A phenylalanine near the C terminus of our target, a DUF3067 domain-containing protein from Prochlorococcus, offers a binder both an aromatic ring to lean on and a backbone to hydrogen-bond with. Our starting nanobody uses both, through its CDR3 loop.

Target sequence: MKPLVVDEIIHYLIHRWGKKYDFRLFKRGKYLYFQMMWGFLGQESFPLNEVEYKKSIADKIEILNRCGYSDEVREWLKKVNSRPRLGRAVSLQLNINERMKEFLI

Starting nanobody: EVQLVESGGGLVQAGGFLRLSCELRGSRFSDFMYAWFRQAPGKEREFVAGMDWNKKYTEFVKGRFTISRDNAKSTVYLQMSSLKPEDTAIYFCARSNVQILSRSSEIFTYWGRGTQVTVSS

That residue is target Phe103. CDR3 also meets a target strand around Leu25 and a target helix bearing Asp59, Lys60 and Ile63. All substitutions are in the nanobody, numbered sequentially, and each trial is compared with the parent sequence, the best design so far. Every structure and outcome here is computed, not measured in the lab.

## Trial 1: Positions 100 and 109

If we introduce Ile100Trp and Thr109Asn, we see much looser predicted binding. In the parent, Ile100 rests against target Leu25, Phe26 and Leu32, while Thr109 hydrogen-bonds to target Asp59. The variant cannot be placed reliably. Tryptophan may be too bulky, but either substitution could be responsible.

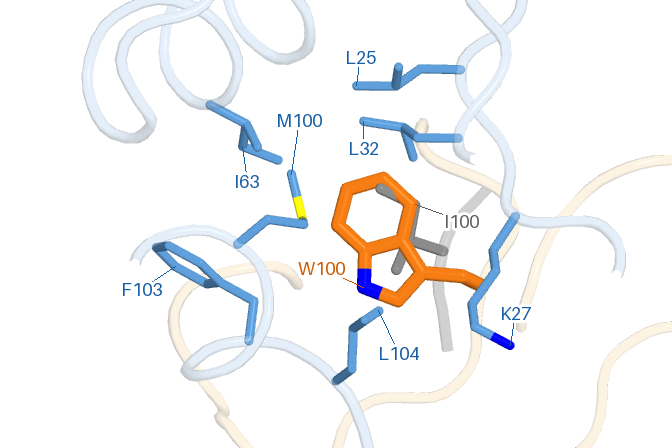
Ile100Trp near target Leu25, Leu32 and Ile63, with the old side chain gray, the new one orange and target residues blue. In every panel, a dashed line is a polar contact in that particular model; some don't hold up in repeat predictions, and the text doesn't count them.

## Trial 2: Positions 27 and 103

Grafting Ser27Asn and Arg103Gly onto the parent sequence leaves its modelled grip about the same. Asn27 gains contact with target Pro47, and binder position 103 only grazes the target before and after. Both positions appear peripheral, and we keep the parent.

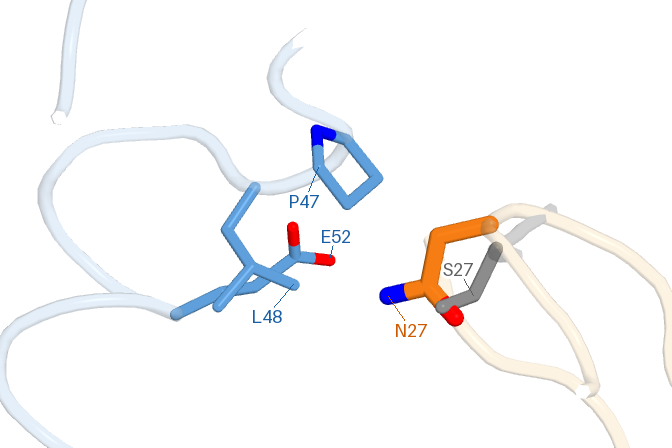
Ser27Asn near target Pro47, Leu48 and Glu52, with the old binder laid onto the new pose.

## Trial 3: Positions 32 and 109

Once Phe32Leu and Thr109Gly are introduced, the predicted interaction persists essentially unaltered. Position 32 has no steady contact either way. Glycine gives up the hydrogen bond to target Asp59 and the packing against target Lys55, but binder Tyr110 now meets that lysine, perhaps compensating. The parent stays.

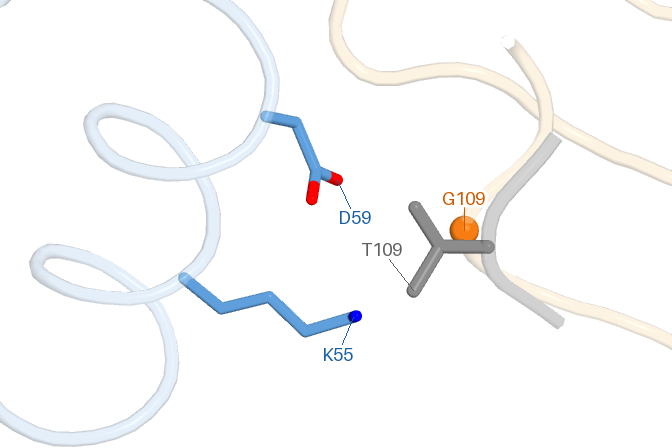
Thr109Gly beside target Lys55 and Asp59.

## Trial 4: Positions 99 and 100

In silico, Gln99Glu with Ile100Phe should raise affinity for the target. Glu99 keeps the backbone hydrogen bond to target Leu25, and its negative charge adds a salt bridge to target Arg24. Phe100 leaves target Phe26, retains target Leu25 and Leu32, and reaches target Ile63, Met100 and Leu104. Charge pairing and a better-filled hydrophobic pocket may both contribute. We carry both substitutions forward.

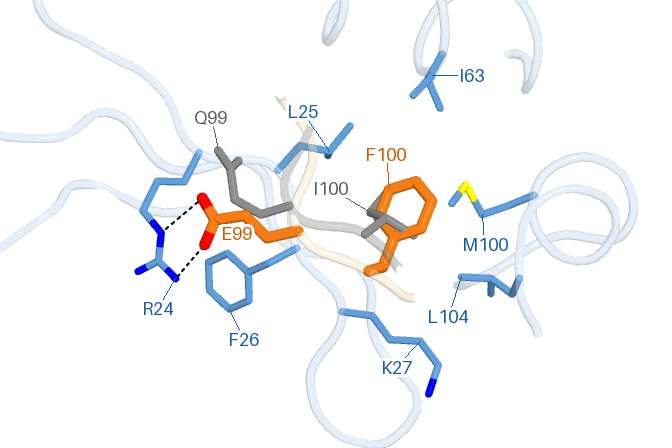
Gln99Glu and Ile100Phe among target Arg24, Leu25, Ile63, Met100 and Leu104.

## Trial 5: Positions 98 and 109

The Val98Phe and Thr109Ser changes seem to hurt predicted binding badly. Phe98 keeps valine's contacts with target Leu25, Lys60 and Ile63 and adds target Asp59. Ser109 still hydrogen-bonds to that aspartate but loses threonine's packing. These contacts do not readily explain so large a drop.

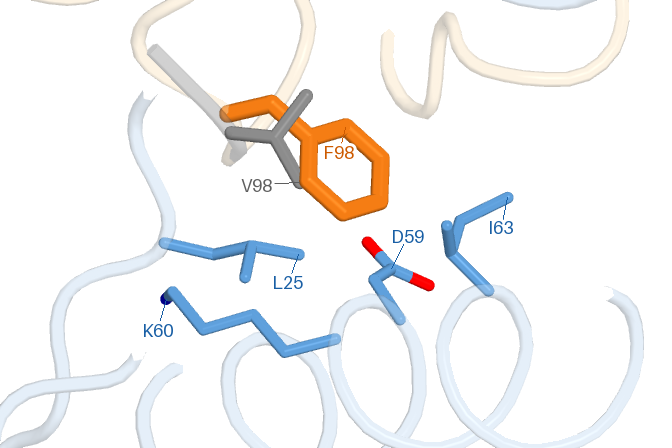
Val98Phe among target Leu25, Asp59, Lys60 and Ile63.

## Trial 6: Positions 98 and 107

If we introduce Val98His and Ile107Val, we can expect looser binding. His98 loses target Leu25, the shorter Val107 no longer reaches target Ile63, and binder Phe100 loses target Leu32. Thinner hydrophobic packing is a plausible cause.

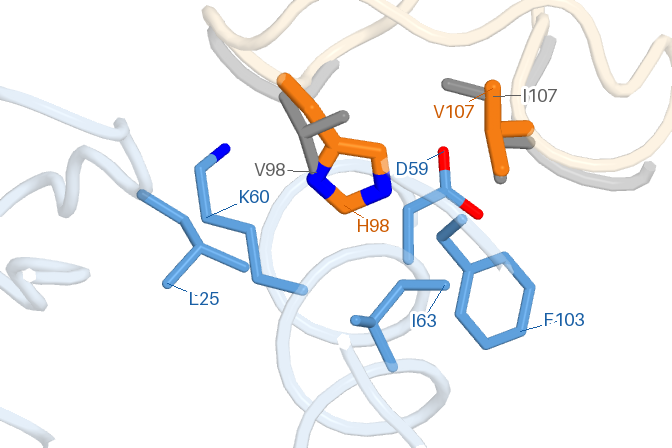
Val98His and Ile107Val with target Leu25, Ile63 and Phe103.

## Trial 7: Positions 26, 27, 98 and 103

Grafting Gly26Arg, Ser27Gly, Val98Lys and Arg103Asn onto the parent greatly loosens its computed grip. No dependable arrangement emerges. Of the replaced residues, only Val98 is firmly in contact, so we suspect the charge placed beside target Leu25, Lys60 and Ile63, although it is not tested alone.

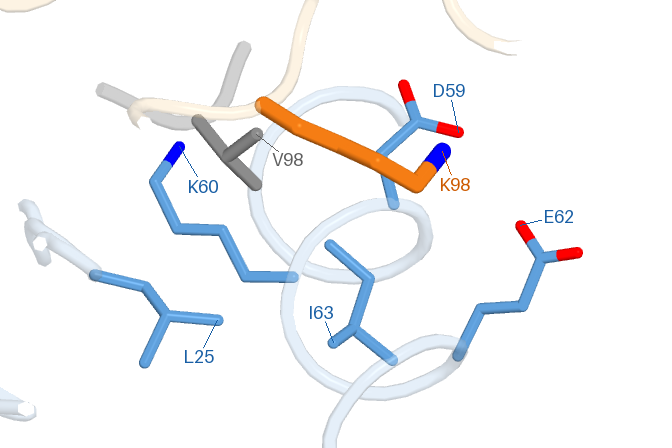
Val98Lys near target Leu25, Lys60 and Ile63.

## Trial 8: Positions 98 and 107

Once Val98Ile and Ile107Asn are introduced, the modelled interaction weakens sharply. There is no trustworthy structure to inspect. Polar asparagine probably suits target Ile63 and Phe103 poorly, and even one extra carbon at binder position 98 may matter.

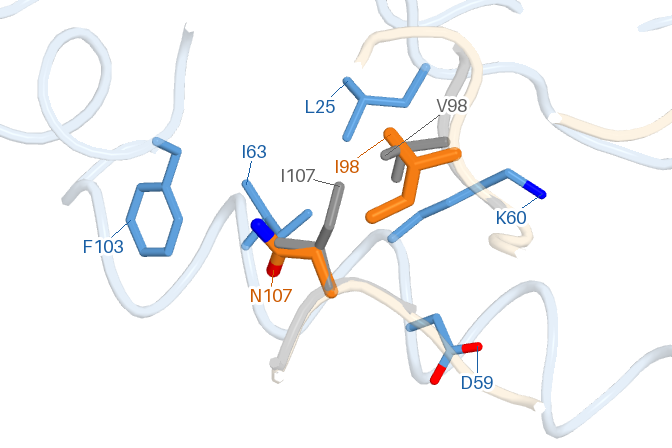
Val98Ile and Ile107Asn with target Leu25, Ile63 and Phe103.

## Trial 9: Positions 27 and 102

In silico, Ser27Arg with Ser102Tyr should lower affinity substantially. Arg27 gains a hydrogen bond to the backbone of target Pro47. Tyr102, however, trades serine's hydrogen bond to the backbone of target Phe103 for packing against that residue, and binder Ile107 loses its contact there. The central losses apparently outweigh the peripheral gain.

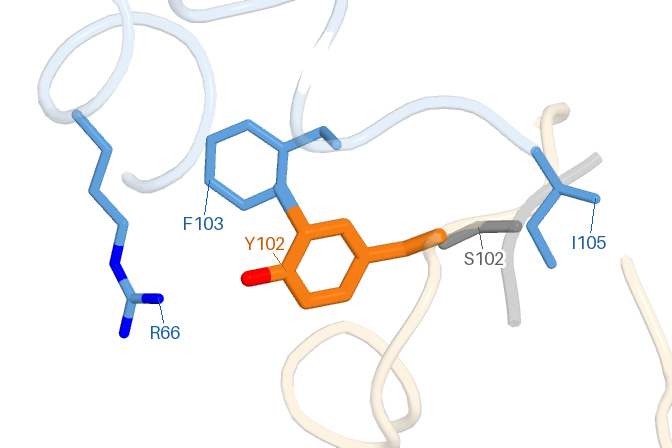
Ser102Tyr beside target Arg66, Phe103 and Ile105.

## Trial 10: Positions 26 and 98

The Gly26Ser and Val98Pro changes seem to do great harm to predicted binding. The parent's Gly26 only brushes target Pro47, and the variant has no reliable placement. Proline restricts the backbone and may distort CDR3 just before Glu99 pairs with the target strand.

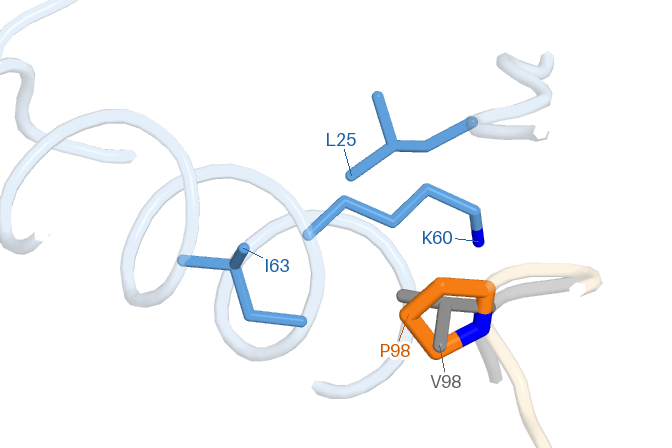
Val98Pro near target Leu25, Lys60 and Ile63.

## Trial 11: Positions 57 and 102

If we introduce Tyr57His and Ser102Thr, we see far looser modelled binding. In CDR2, His57 loses tyrosine's contact with target Ile105, although binder Thr58 picks it up. Thr102 preserves the hydrogen bond to target Phe103, while binder Val2 loses one to target Glu52. Such modest shifts leave the size of the drop unexplained.

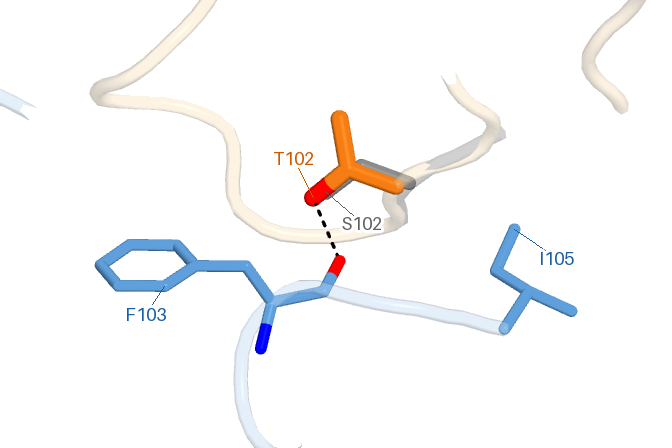
Ser102Thr beside target Phe103 and Ile105.

## Trial 12: Positions 26 and 102

Grafting Gly26Tyr and Ser102Gln onto the parent loosens its predicted grip. Tyr26 finds no steady partner, and Gln102 lies against target Phe103 without serine's hydrogen bond. Every replacement tried at binder position 102 is larger than serine, which suggests limited room.

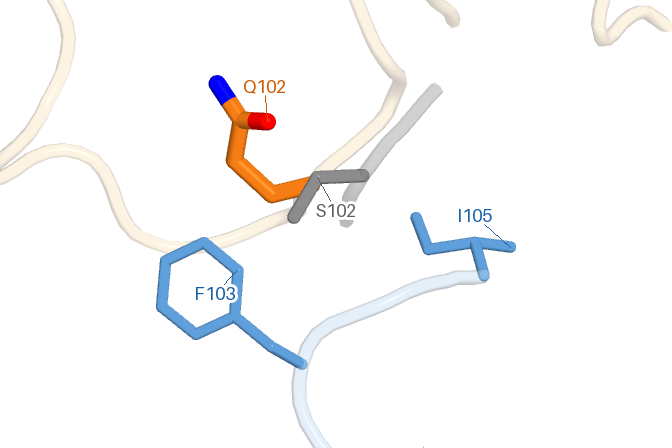
Ser102Gln beside target Phe103 and Ile105.

## Trial 13: Positions 57, 101, 106 and 110

Once Tyr57His, Leu101Phe, Glu106Leu and Tyr110Leu are introduced, the computed interaction weakens. His57 and Phe101 both let go of target Ile105, breaking the backbone hydrogen bond that Leu101 makes. Uncharged Leu106 cannot keep the salt bridge to target Arg66, and Leu110 loses only glancing contacts. We cannot apportion the cost among them.

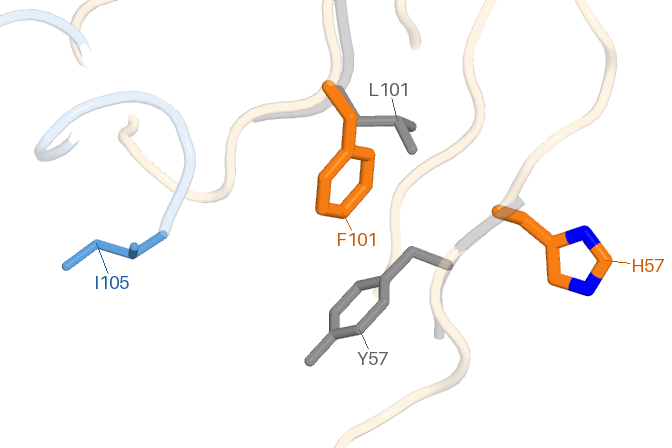
Leu101Phe and Tyr57His around target Ile105.

## Trial 14: Positions 56, 104, 107 and 109

In silico, Lys56Ala, Ser104His, Ile107Leu and Thr109Ser together should raise affinity. Where Ser104 only skims target Phe103, His104 packs against it and hydrogen-bonds to the backbone of target Glu102. Leu107 still covers target Ile63 and Phe103, Ser109 keeps the bond to target Asp59, and position 56 has no steady contact. Histidine is a likely contributor, but is not isolated. All four enter the parent sequence.

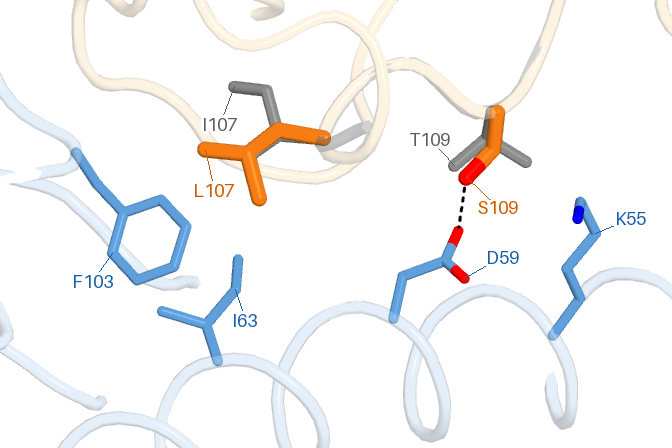
Ile107Leu and Thr109Ser with target Lys55, Asp59, Ile63 and Phe103.

## Trial 15: Positions 100 and 103

The Phe100Tyr and Arg103Gly changes seem to hurt modelled binding severely. The nanobody shifts, neither new residue holds a steady contact, and binder Phe47 and Tyr57 leave target Ile105. Since Arg103Gly is tolerated in trial 2, we infer that the hydrophobic pocket accommodates tyrosine's hydroxyl poorly.

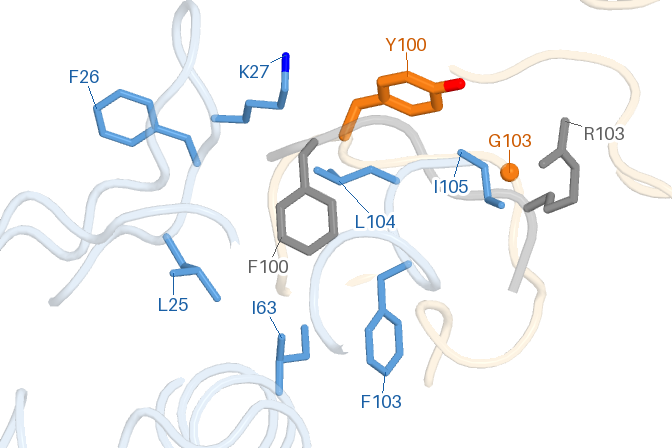
Phe100Tyr and Arg103Gly with target Leu25, Ile63, Leu104 and Ile105.

## Trial 16: Positions 99 and 100

If we introduce Glu99Ile and Phe100Leu, we can expect much looser binding. Ile99 keeps the backbone bond to target Leu25 but forfeits the salt bridge to target Arg24. Leu100 touches much of the pocket yet misses target Met100. The lost charge, the shorter reach or both may be responsible.

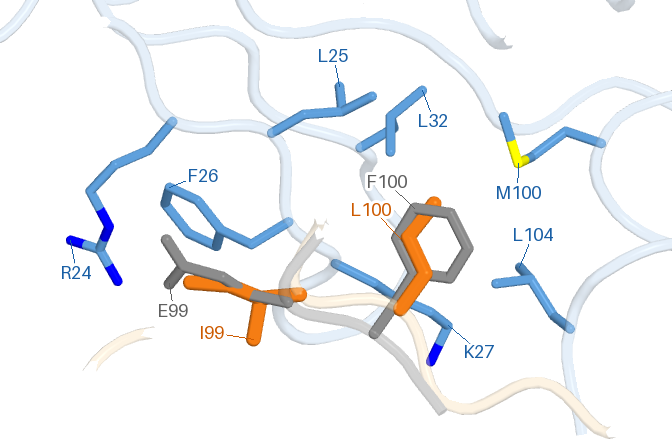
Glu99Ile and Phe100Leu among target Arg24, Leu25, Leu32 and Met100.

## Trial 17: Positions 57, 97, 101 and 107

Grafting Tyr57Val, Asn97Leu, Leu101Thr and Leu107Asp onto the parent drastically loosens its predicted grip. No credible complex results, so we reason from the parent. Leucine cannot reproduce the side-chain hydrogen bond from Asn97 to target Asp59, smaller residues now face target Ile105, and aspartate brings charge against hydrophobic target Ile63 and Phe103.

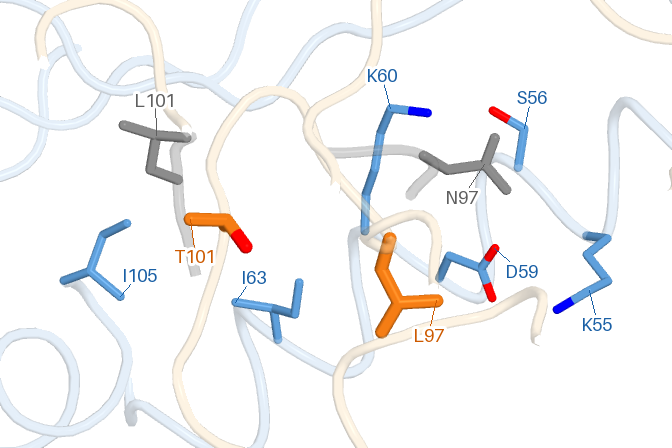
Asn97Leu and Leu101Thr with target Ser56, Asp59 and Ile105.

## Trial 18: Positions 31 and 53

Once Asp31Asn and Trp53Ser are introduced, the predicted interaction strengthens. Asn31 lightly touches target Arg24, and Ser53 drops tryptophan's faint contact with target Arg28. Meanwhile, the binder's own Arg28 settles against target Pro47, and binder Val98 loses target Leu25. The contacts offer no clear explanation for the gain. Both substitutions are kept.

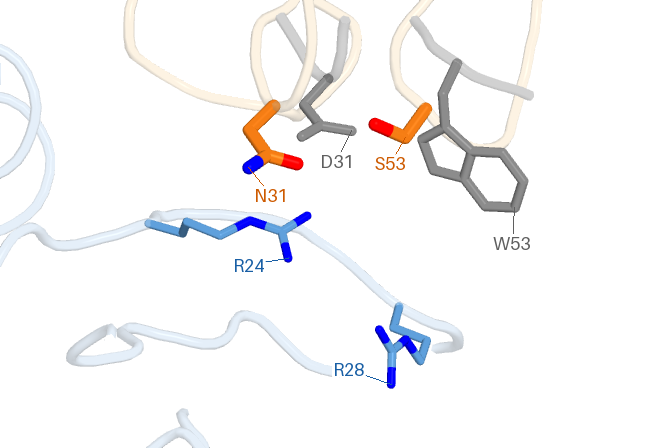
Asp31Asn and Trp53Ser near target Arg24 and Arg28.

## What this target wants

The best design overall carries Asp31Asn, Trp53Ser, Lys56Ala, Gln99Glu, Ile100Phe, Ser104His, Ile107Leu and Thr109Ser. It is predicted to bind far better than the starting nanobody, with a confidently modelled interface.

Final sequence: EVQLVESGGGLVQAGGFLRLSCELRGSRFSNFMYAWFRQAPGKEREFVAGMDSNKAYTEFVKGRFTISRDNAKSTVYLQMSSLKPEDTAIYFCARSNVEFLSRHSELFSYWGRGTQVTVSS

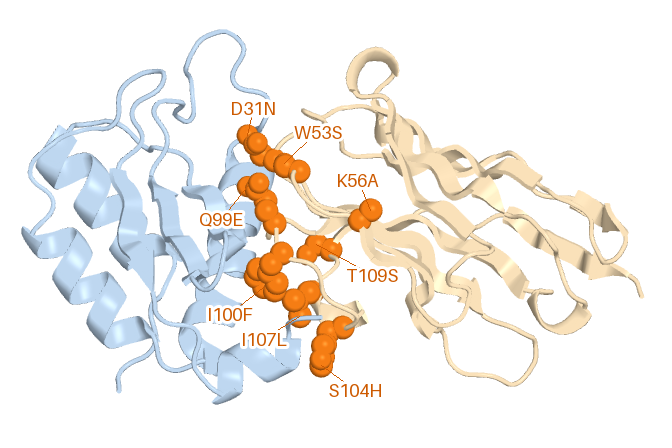
The whole final complex, with the target pale blue, the binder pale orange and side chains that differ from the start as orange spheres.

The predictions favor an interface carried by CDR3, with a hydrophobic centre. Binder Phe100 fills the pocket of target Leu25, Leu32, Ile63, Met100 and Leu104. Valine suits position 98, leucine or isoleucine at 107 covers target Ile63 and Phe103, and binder Leu101, Tyr57 and Phe47 gather around target Ile105.

Around this centre, they favor matched polar groups: glutamates at 99 and 106 for target Arg24 and Arg66, Asn97 and a small residue such as serine at 109 for target Asp59, and Ser102 and His104 for the backbone of target Phe103 and Glu102.

Because substitutions always come in groups, the warnings are inferences. The predictions disfavor designs that replace Val98, enlarge Ser102, put tryptophan or tyrosine at 100, make 107 polar, or give up either glutamate's salt bridge or the packing around target Ile105.